# Reading an antibody interface with a PqqD family protein

The target was a PqqD family protein from Streptomyces, possibly a single domain of it, and the binder was an antibody Fv.

Target sequence: MRSENGLETQVLPDGKVDFFLPRTGLRHRCGPTGTLMWIVLQRQDWQPERAAEVLAEQWGIASESLRPEVDAWVSHFHNEGLVRRCSA

Starting Fv: VH: EVQLVQSGAEVKKPGESLKISCKGSGYTFTDYPIGWVRQMPGKGLEWMGDIDMKINMITYSEKFKVQVTISADKSISTAYLQWSSLKASDTAMYYCARIFHLKSDIFNYRFDYWGQGTLVTVSS VL: DIVMTQTPLSLSVTPGQPASISCRSSQSTSEGLDPSSLHWYLQKPGQSPQLLIYKTSNRASGVPDRFSGSGSGTDFTLKISRVEAEDVGVYYCSQSSIIYTTFGQGTKVEIK

Folding the sequences together gives this model.
Amino acid sequence: MRSENGLETQVLPDGKVDFFLPRTGLRHRCGPTGTLMWIVLQRQDWQPERAAEVLAEQWGIASESLRPEVDAWVSHFHNEGLVRRCSA
Amino acid sequence: EVQLVQSGAEVKKPGESLKISCKGSGYTFTDYPIGWVRQMPGKGLEWMGDIDMKINMITYSEKFKVQVTISADKSISTAYLQWSSLKASDTAMYYCARIFHLKSDIFNYRFDYWGQGTLVTVSS
Amino acid sequence: DIVMTQTPLSLSVTPGQPASISCRSSQSTSEGLDPSSLHWYLQKPGQSPQLLIYKTSNRASGVPDRFSGSGSGTDFTLKISRVEAEDVGVYYCSQSSIIYTTFGQGTKVEIK
């Protein structure tokens, strides 16, 4: 997975994030949890296991309990057209 | 060595546009976000916003969201702060700073290197 | 938004004596501010700010060991065990997160 080329993101003061893809006119907004997931996943190169480990360390809980939620956010971002699959 | 070199001091009139710059060297420019900080004469530091060039993400403080535009040109390792219409109240020192974060430590930003500042004077 | 409140706003110290600066977060949750988001900066007269302490207690590169940071919850402290002439300036605490940054109003430290 990787973000769509040319995707613009803007974090709002209330913690929400706006997405805009100029090429297609796509617009989407997530709440603060989506903002966090977007940033974590990008910084972990879209590797859900690593994203879950980073969040688990910050929250002091087991990463395996977070993995399903991280996976769900990856699916959500893909379904909204914000990310694309890389060829294997 | 890491350096952030800002454009020179500006003397402007109200209503004029302005774009100031911050050029990074001594590191991979796109690996670290650039933040902008205002210091009004005799006052403290105010965070204005930042740009993360690696993930194409811009964050603005509520106060500055409609007053300035933050941008970057990655090909010349330069971040920008710009006004479409200056006001006398924009008279201040403006700093750029590099934001350090670890890949595994996503919640903690800190400003580890700072530019020399750009003094903007807007006279009525 | 999180407001960072510093006390005192001004501090006059005899050379060689200790100094202590407090920083309080307005975050009202029972857990308070994450210590990993709390940093201290020093702006010496006529200079740009410089990173002094990061993550509550870690000294930045080149910072003498007379500087120390501590705290948790809503209350954080910067201490200088023996103030020297080169320590004059304005000290800022900050909260810096992935979403936004706030600075305290600053504490001016001077030698009497």

The site had two parts: a strand carrying Thr9, Gln10 and Val11, and a helical surface that included Ile39, Val40, Arg43 and Gln58. Binder residues are marked HC (heavy chain) or LC (light chain), and unmarked residues belong to the target. Numbering is sequential along each chain and follows no antibody scheme.

All structures and binding outcomes here were predicted, not measured. Each mutant was made from, and compared with, the best design so far, called the template.

## 1. HC H101E

HC His101, in CDR-H3, rested against Arg43 and was changed to glutamate. The predicted affinity class was compromised, and the change was dropped. The mutant could not be placed reliably. An acid beside arginine looks attractive, but the histidine ring may have offered a surface that charge could not replace.

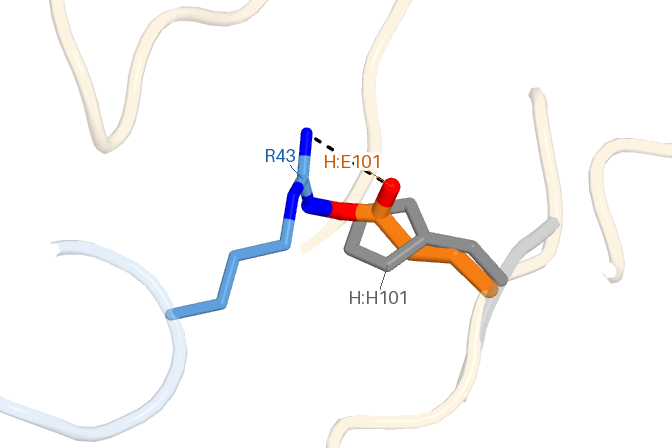
HC H101E beside Arg43, with the old side chain gray, the new one orange and the target residue blue. In every panel, a dashed line is a polar contact in that particular model; the description keeps to bonds found in a majority of the models.

## 2. HC I106V

HC Ile106, a CDR-H3 contact of Val40, was shortened to valine. Relative to the template, this did not alter the predicted association. Valine touched Val40, Arg43 and Val54, so a smaller branched hydrophobe apparently served equally well. The template kept isoleucine.

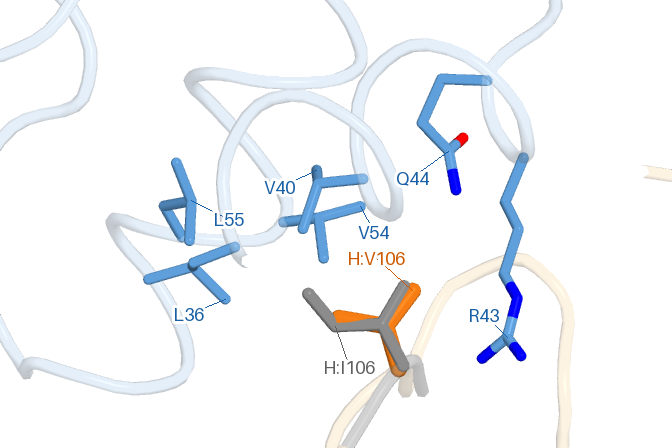
HC I106V among Leu36, Val40, Arg43, Gln44, Val54 and Leu55.

## 3. HC S104L

Leucine replaced HC Ser104, which only grazed Gln44 and Val54 from CDR-H3. By the model's reckoning, this mutant was a far weaker binder than the template, and it was discarded. No dependable complex emerged, but a bulky nonpolar group may have crowded this partly polar spot.

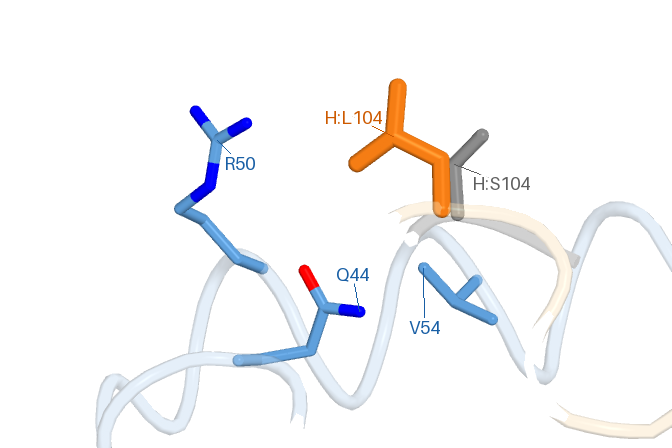
HC S104L laid onto the template's pose, near Gln44, Arg50 and Val54.

## 4. HC S104D

The same serine, lightly touching Gln44 and Val54, was next changed to aspartate. In the computational screen, this was predicted to leave binding unchanged, so serine stayed. Aspartate lay against Val54. Taken with the leucine result, this suggested a preference for short polar side chains here.

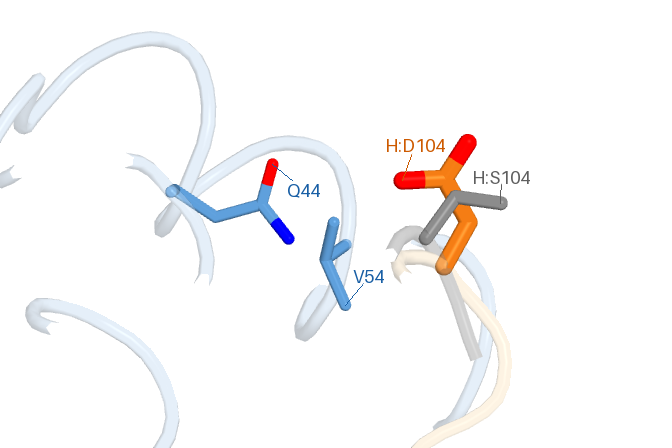
HC S104D with Gln44 and Val54.

## 5. HC I58P

HC Ile58, in CDR-H2, formed backbone-to-backbone hydrogen bonds with Thr9 and Val11. Given proline here, the binder was expected to bind far worse, and the change was rejected. Its position on the target was uncertain. Proline has no amide hydrogen and restricts the backbone, so it probably disrupted pairing with the target strand.

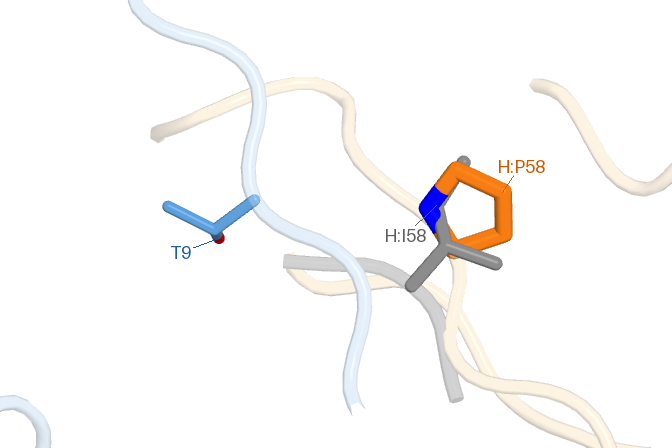
HC I58P laid onto the template's pose, beside Thr9.

## 6. HC M57W

HC Met57, which lay on Val11 and Ile39 from CDR-H2, became tryptophan. The computed affinity class fell, and methionine remained. No trustworthy pose was obtained. The large, rigid indole may have fitted poorly between strand and helix, where flexible methionine could adapt.

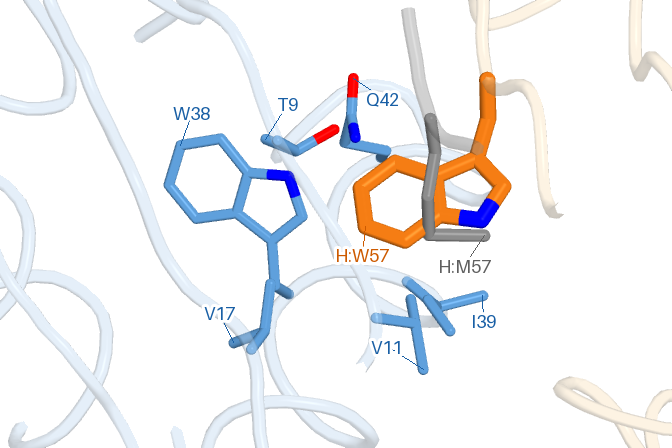
HC M57W among Thr9, Val11, Val17, Trp38, Ile39 and Gln42.

## 7. HC M57I

Isoleucine was then tried in place of HC Met57, against Val11 and Ile39. The modelled association matched the template's, and the change was not adopted. Isoleucine contacted Thr9, Val11, Trp38 and Ile39, while HC Ile55 gained contact with Ile39 and a backbone hydrogen bond to Gln42. A medium-sized hydrophobe seemed sufficient, with the extra contacts bringing no evident advantage.

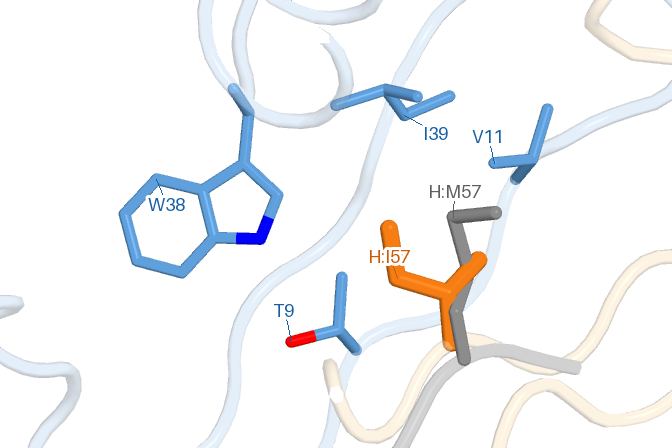
HC M57I with Thr9, Val11, Trp38 and Ile39.

## 8. HC D105Y

HC Asp105, in CDR-H3, just brushed Gln58 and was changed to tyrosine. The model rated this mutant a weaker binder than the template, which was retained. With no reliable pose and so little contact beforehand, the contacts did not explain the loss. An effect on loop shape was one possibility.

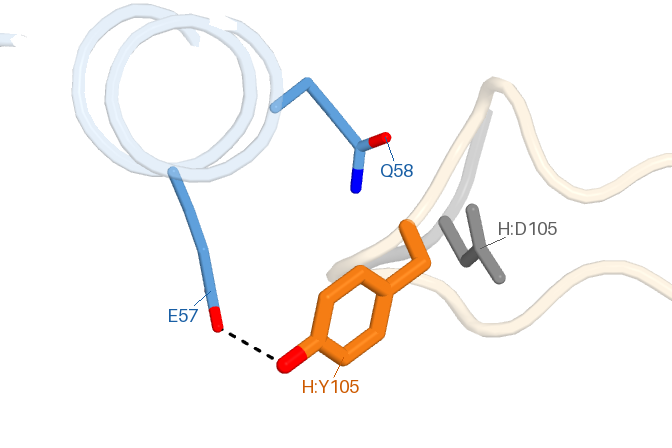
HC D105Y near Glu57 and Gln58.

## 9. HC M57G

Changing HC Met57 to glycine removed the side chain that met Val11 and Ile39. In the screen, this was predicted to weaken binding, and it was set aside. The complex was poorly defined. Glycine probably left a gap and loosened the loop. With tryptophan also disfavored and isoleucine tolerated, intermediate hydrophobic bulk looked most suitable.

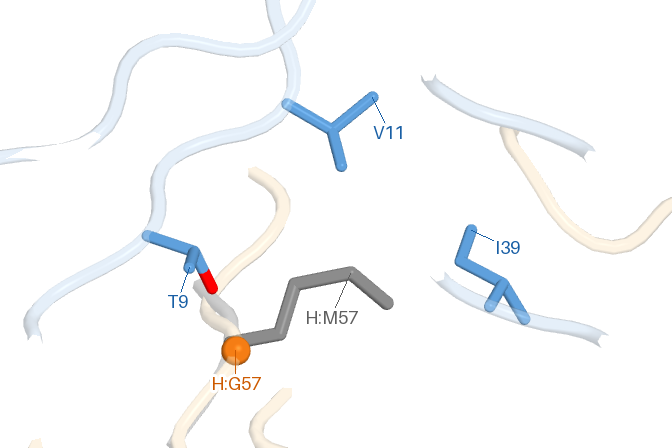
HC M57G with Thr9, Val11 and Ile39.

## 10. HC I58H

HC Ile58, whose backbone paired with Thr9 and Val11, became histidine. With this change the binder was expected to bind no differently, and isoleucine stayed. The backbone hydrogen bonds persisted. The contrast with proline suggested that this position depended more on its main chain than on its side chain.

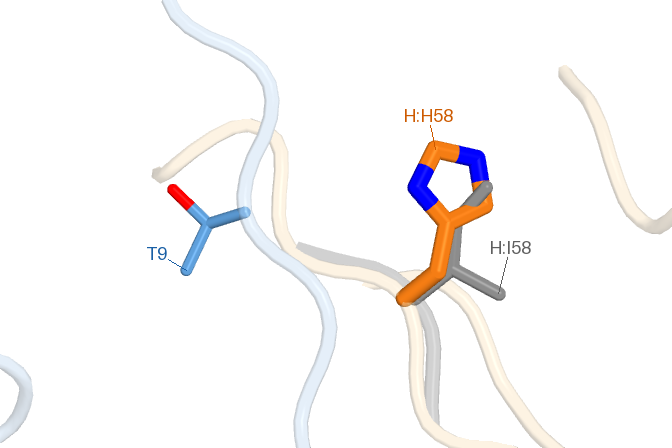
HC I58H beside Thr9.

## 11. HC N56S

Serine replaced HC Asn56 of CDR-H2, which hydrogen-bonded with Thr9, partly backbone to backbone. The predicted affinity class was unaltered, so the template stood. Serine made only glancing contact with Leu7, Glu8 and Thr9. The contacts did not explain why losing those bonds cost nothing, though the pairing at HC Ile58 may have sufficed.

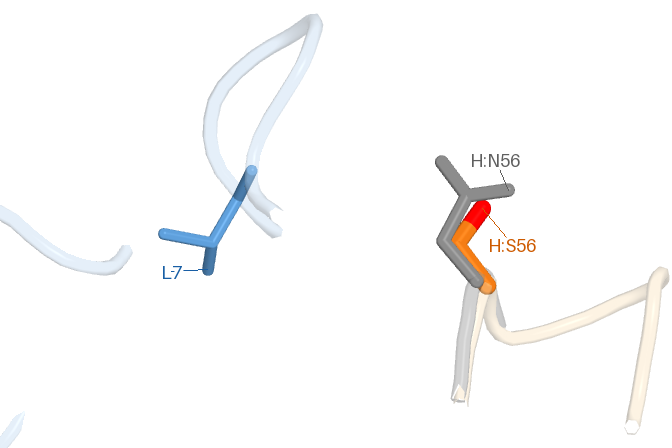
HC N56S near Leu7.

## 12. HC H101F

HC His101, the ring against Arg43, was changed to phenylalanine. Relative to the template, this greatly strengthened the predicted association, and the mutant became the new template.

HC Phe101 still lay against Arg43, so the gain did not come from a new partner. A phenyl ring is more hydrophobic than imidazole and generally better at cation–π interaction with arginine's flat, charged end. Together with the loss on glutamate, this suggested that Arg43 favored an aromatic face at this position.

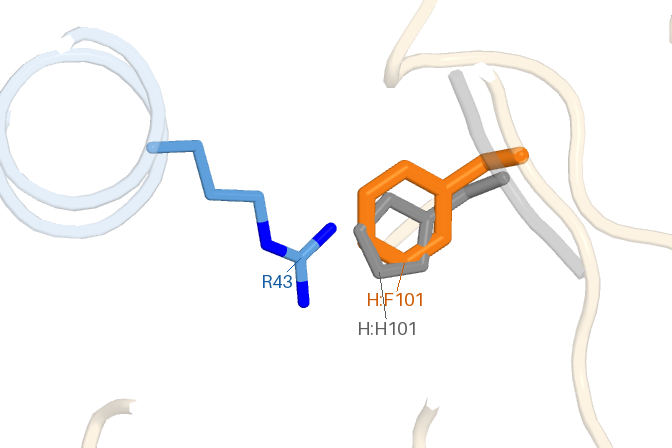
HC H101F beside Arg43.

## 13. HC Y109L

HC Tyr109, in CDR-H3, both leaned on Arg43 and hydrogen-bonded to it, and was changed to leucine. By the model's reckoning, this mutant was a stronger binder, and the change was carried forward with HC H101F.

Leucine scarcely reached Arg43. Elsewhere, HC Ile106 gained contact with Val54, LC Leu33 with Trp59, and LC Pro35 with Gln58. HC Asn56 lost a hydrogen bond to Thr9, as did LC Asp34 to Gln58. The benefit was probably indirect, with the smaller side chain letting nearby loops settle against the helices.

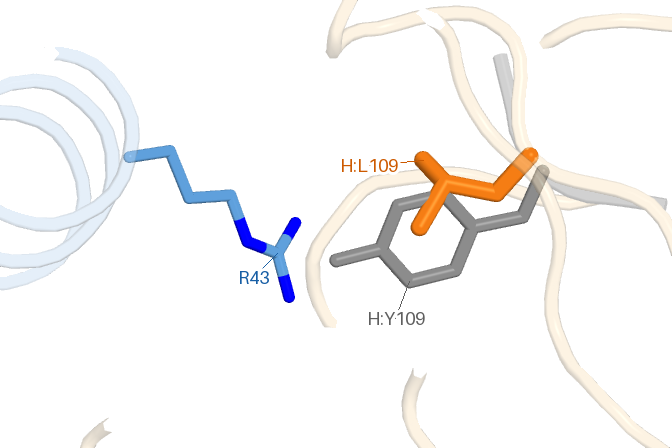
HC Y109L beside Arg43.

## 14. LC D34F

LC Asp34, in CDR-L1, now had no consistent contact with the target and was changed to phenylalanine. In the screen, this was predicted to strengthen binding, and it joined the template.

The new ring met Pro32, Thr35 and Leu36, while LC Leu33 left Trp59 for Pro32 and Leu36. This largely nonpolar helical patch probably suited phenylalanine better than a carboxylate, which is costly to remove from water.

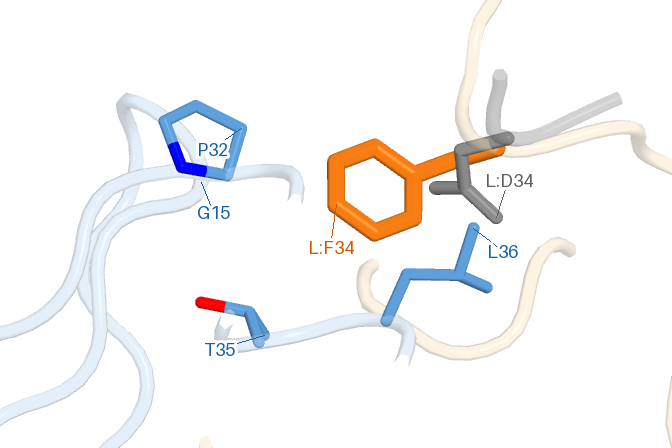
LC D34F with Gly15, Pro32, Thr35 and Leu36.

## 15. LC I99G

LC Ile99, in CDR-L3, sat against Val11 in this template. Given glycine here, the binder was expected to bind worse, so isoleucine was kept. Glycine hardly met Val11, and HC Phe107 lost its contact with Val54. The isoleucine probably both covered the strand and steadied the wider interface.

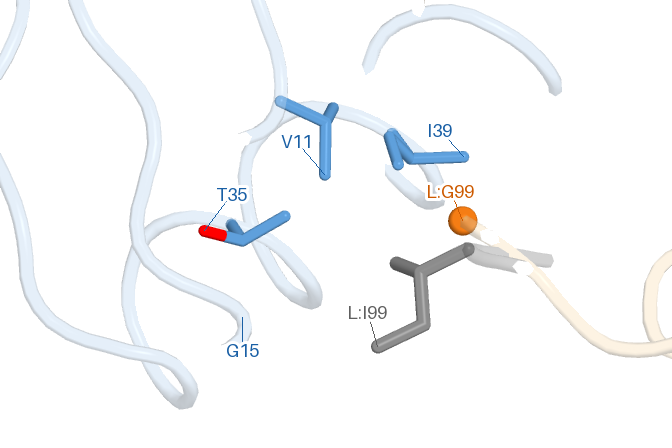
LC I99G with Val11, Gly15, Thr35 and Ile39.

## 16. LC P35L

LC Pro35, a CDR-L1 contact of Gln58, became leucine. The predicted affinity class was unaltered, and proline remained. Leucine touched the same residue, suggesting that this contact did not require proline's rigid ring.

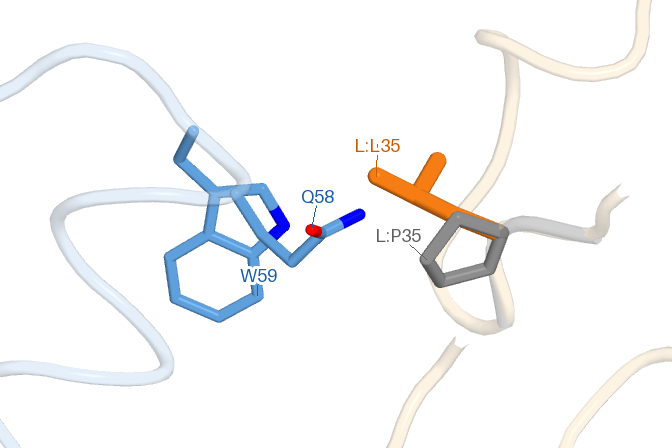
LC P35L near Gln58 and Trp59.

## The resulting design and what the target favored

The best design carried HC H101F, HC Y109L and LC D34F. It was predicted to bind far better than the starting Fv, and its interface was modelled with confidence.

Final Fv: VH: EVQLVQSGAEVKKPGESLKISCKGSGYTFTDYPIGWVRQMPGKGLEWMGDIDMKINMITYSEKFKVQVTISADKSISTAYLQWSSLKASDTAMYYCARIFFLKSDIFNLRFDYWGQGTLVTVSS VL: DIVMTQTPLSLSVTPGQPASISCRSSQSTSEGLFPSSLHWYLQKPGQSPQLLIYKTSNRASGVPDRFSGSGSGTDFTLKISRVEAEDVGVYYCSQSSIIYTTFGQGTKVEIK

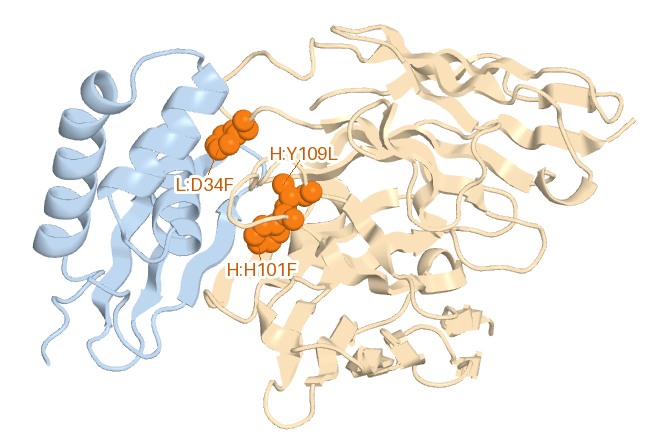
The whole final complex, with the target pale blue, the binder pale orange and the side chains that differ from the start as orange spheres.

Along the target strand, the predictions favored a backbone at HC 58 able to pair with Thr9 and Val11. They also favored a medium-sized hydrophobe at HC 57, bridging Val11 and Ile39, and a hydrophobic side chain at LC 99 over Val11.

On the helices, they favored phenylalanine at HC 101 against Arg43, which also formed a salt bridge with HC Asp52, and leucine over tyrosine at HC 109. Isoleucine or valine suited HC 106 against Val40, and phenylalanine suited LC 34 over Pro32, Thr35 and Leu36. The salt bridge from HC Lys103 to Asp45 and the packing of HC Phe107, LC Leu33 and LC Ile98 were also part of the modelled interface, although those residues were never varied.

The predictions argued against proline at HC 58, tryptophan or glycine at HC 57, glutamate at HC 101 and glycine at LC 99. At HC 104 and HC 105 they favored short polar residues over the bulky ones tried, even though the original side chains made little contact with the target.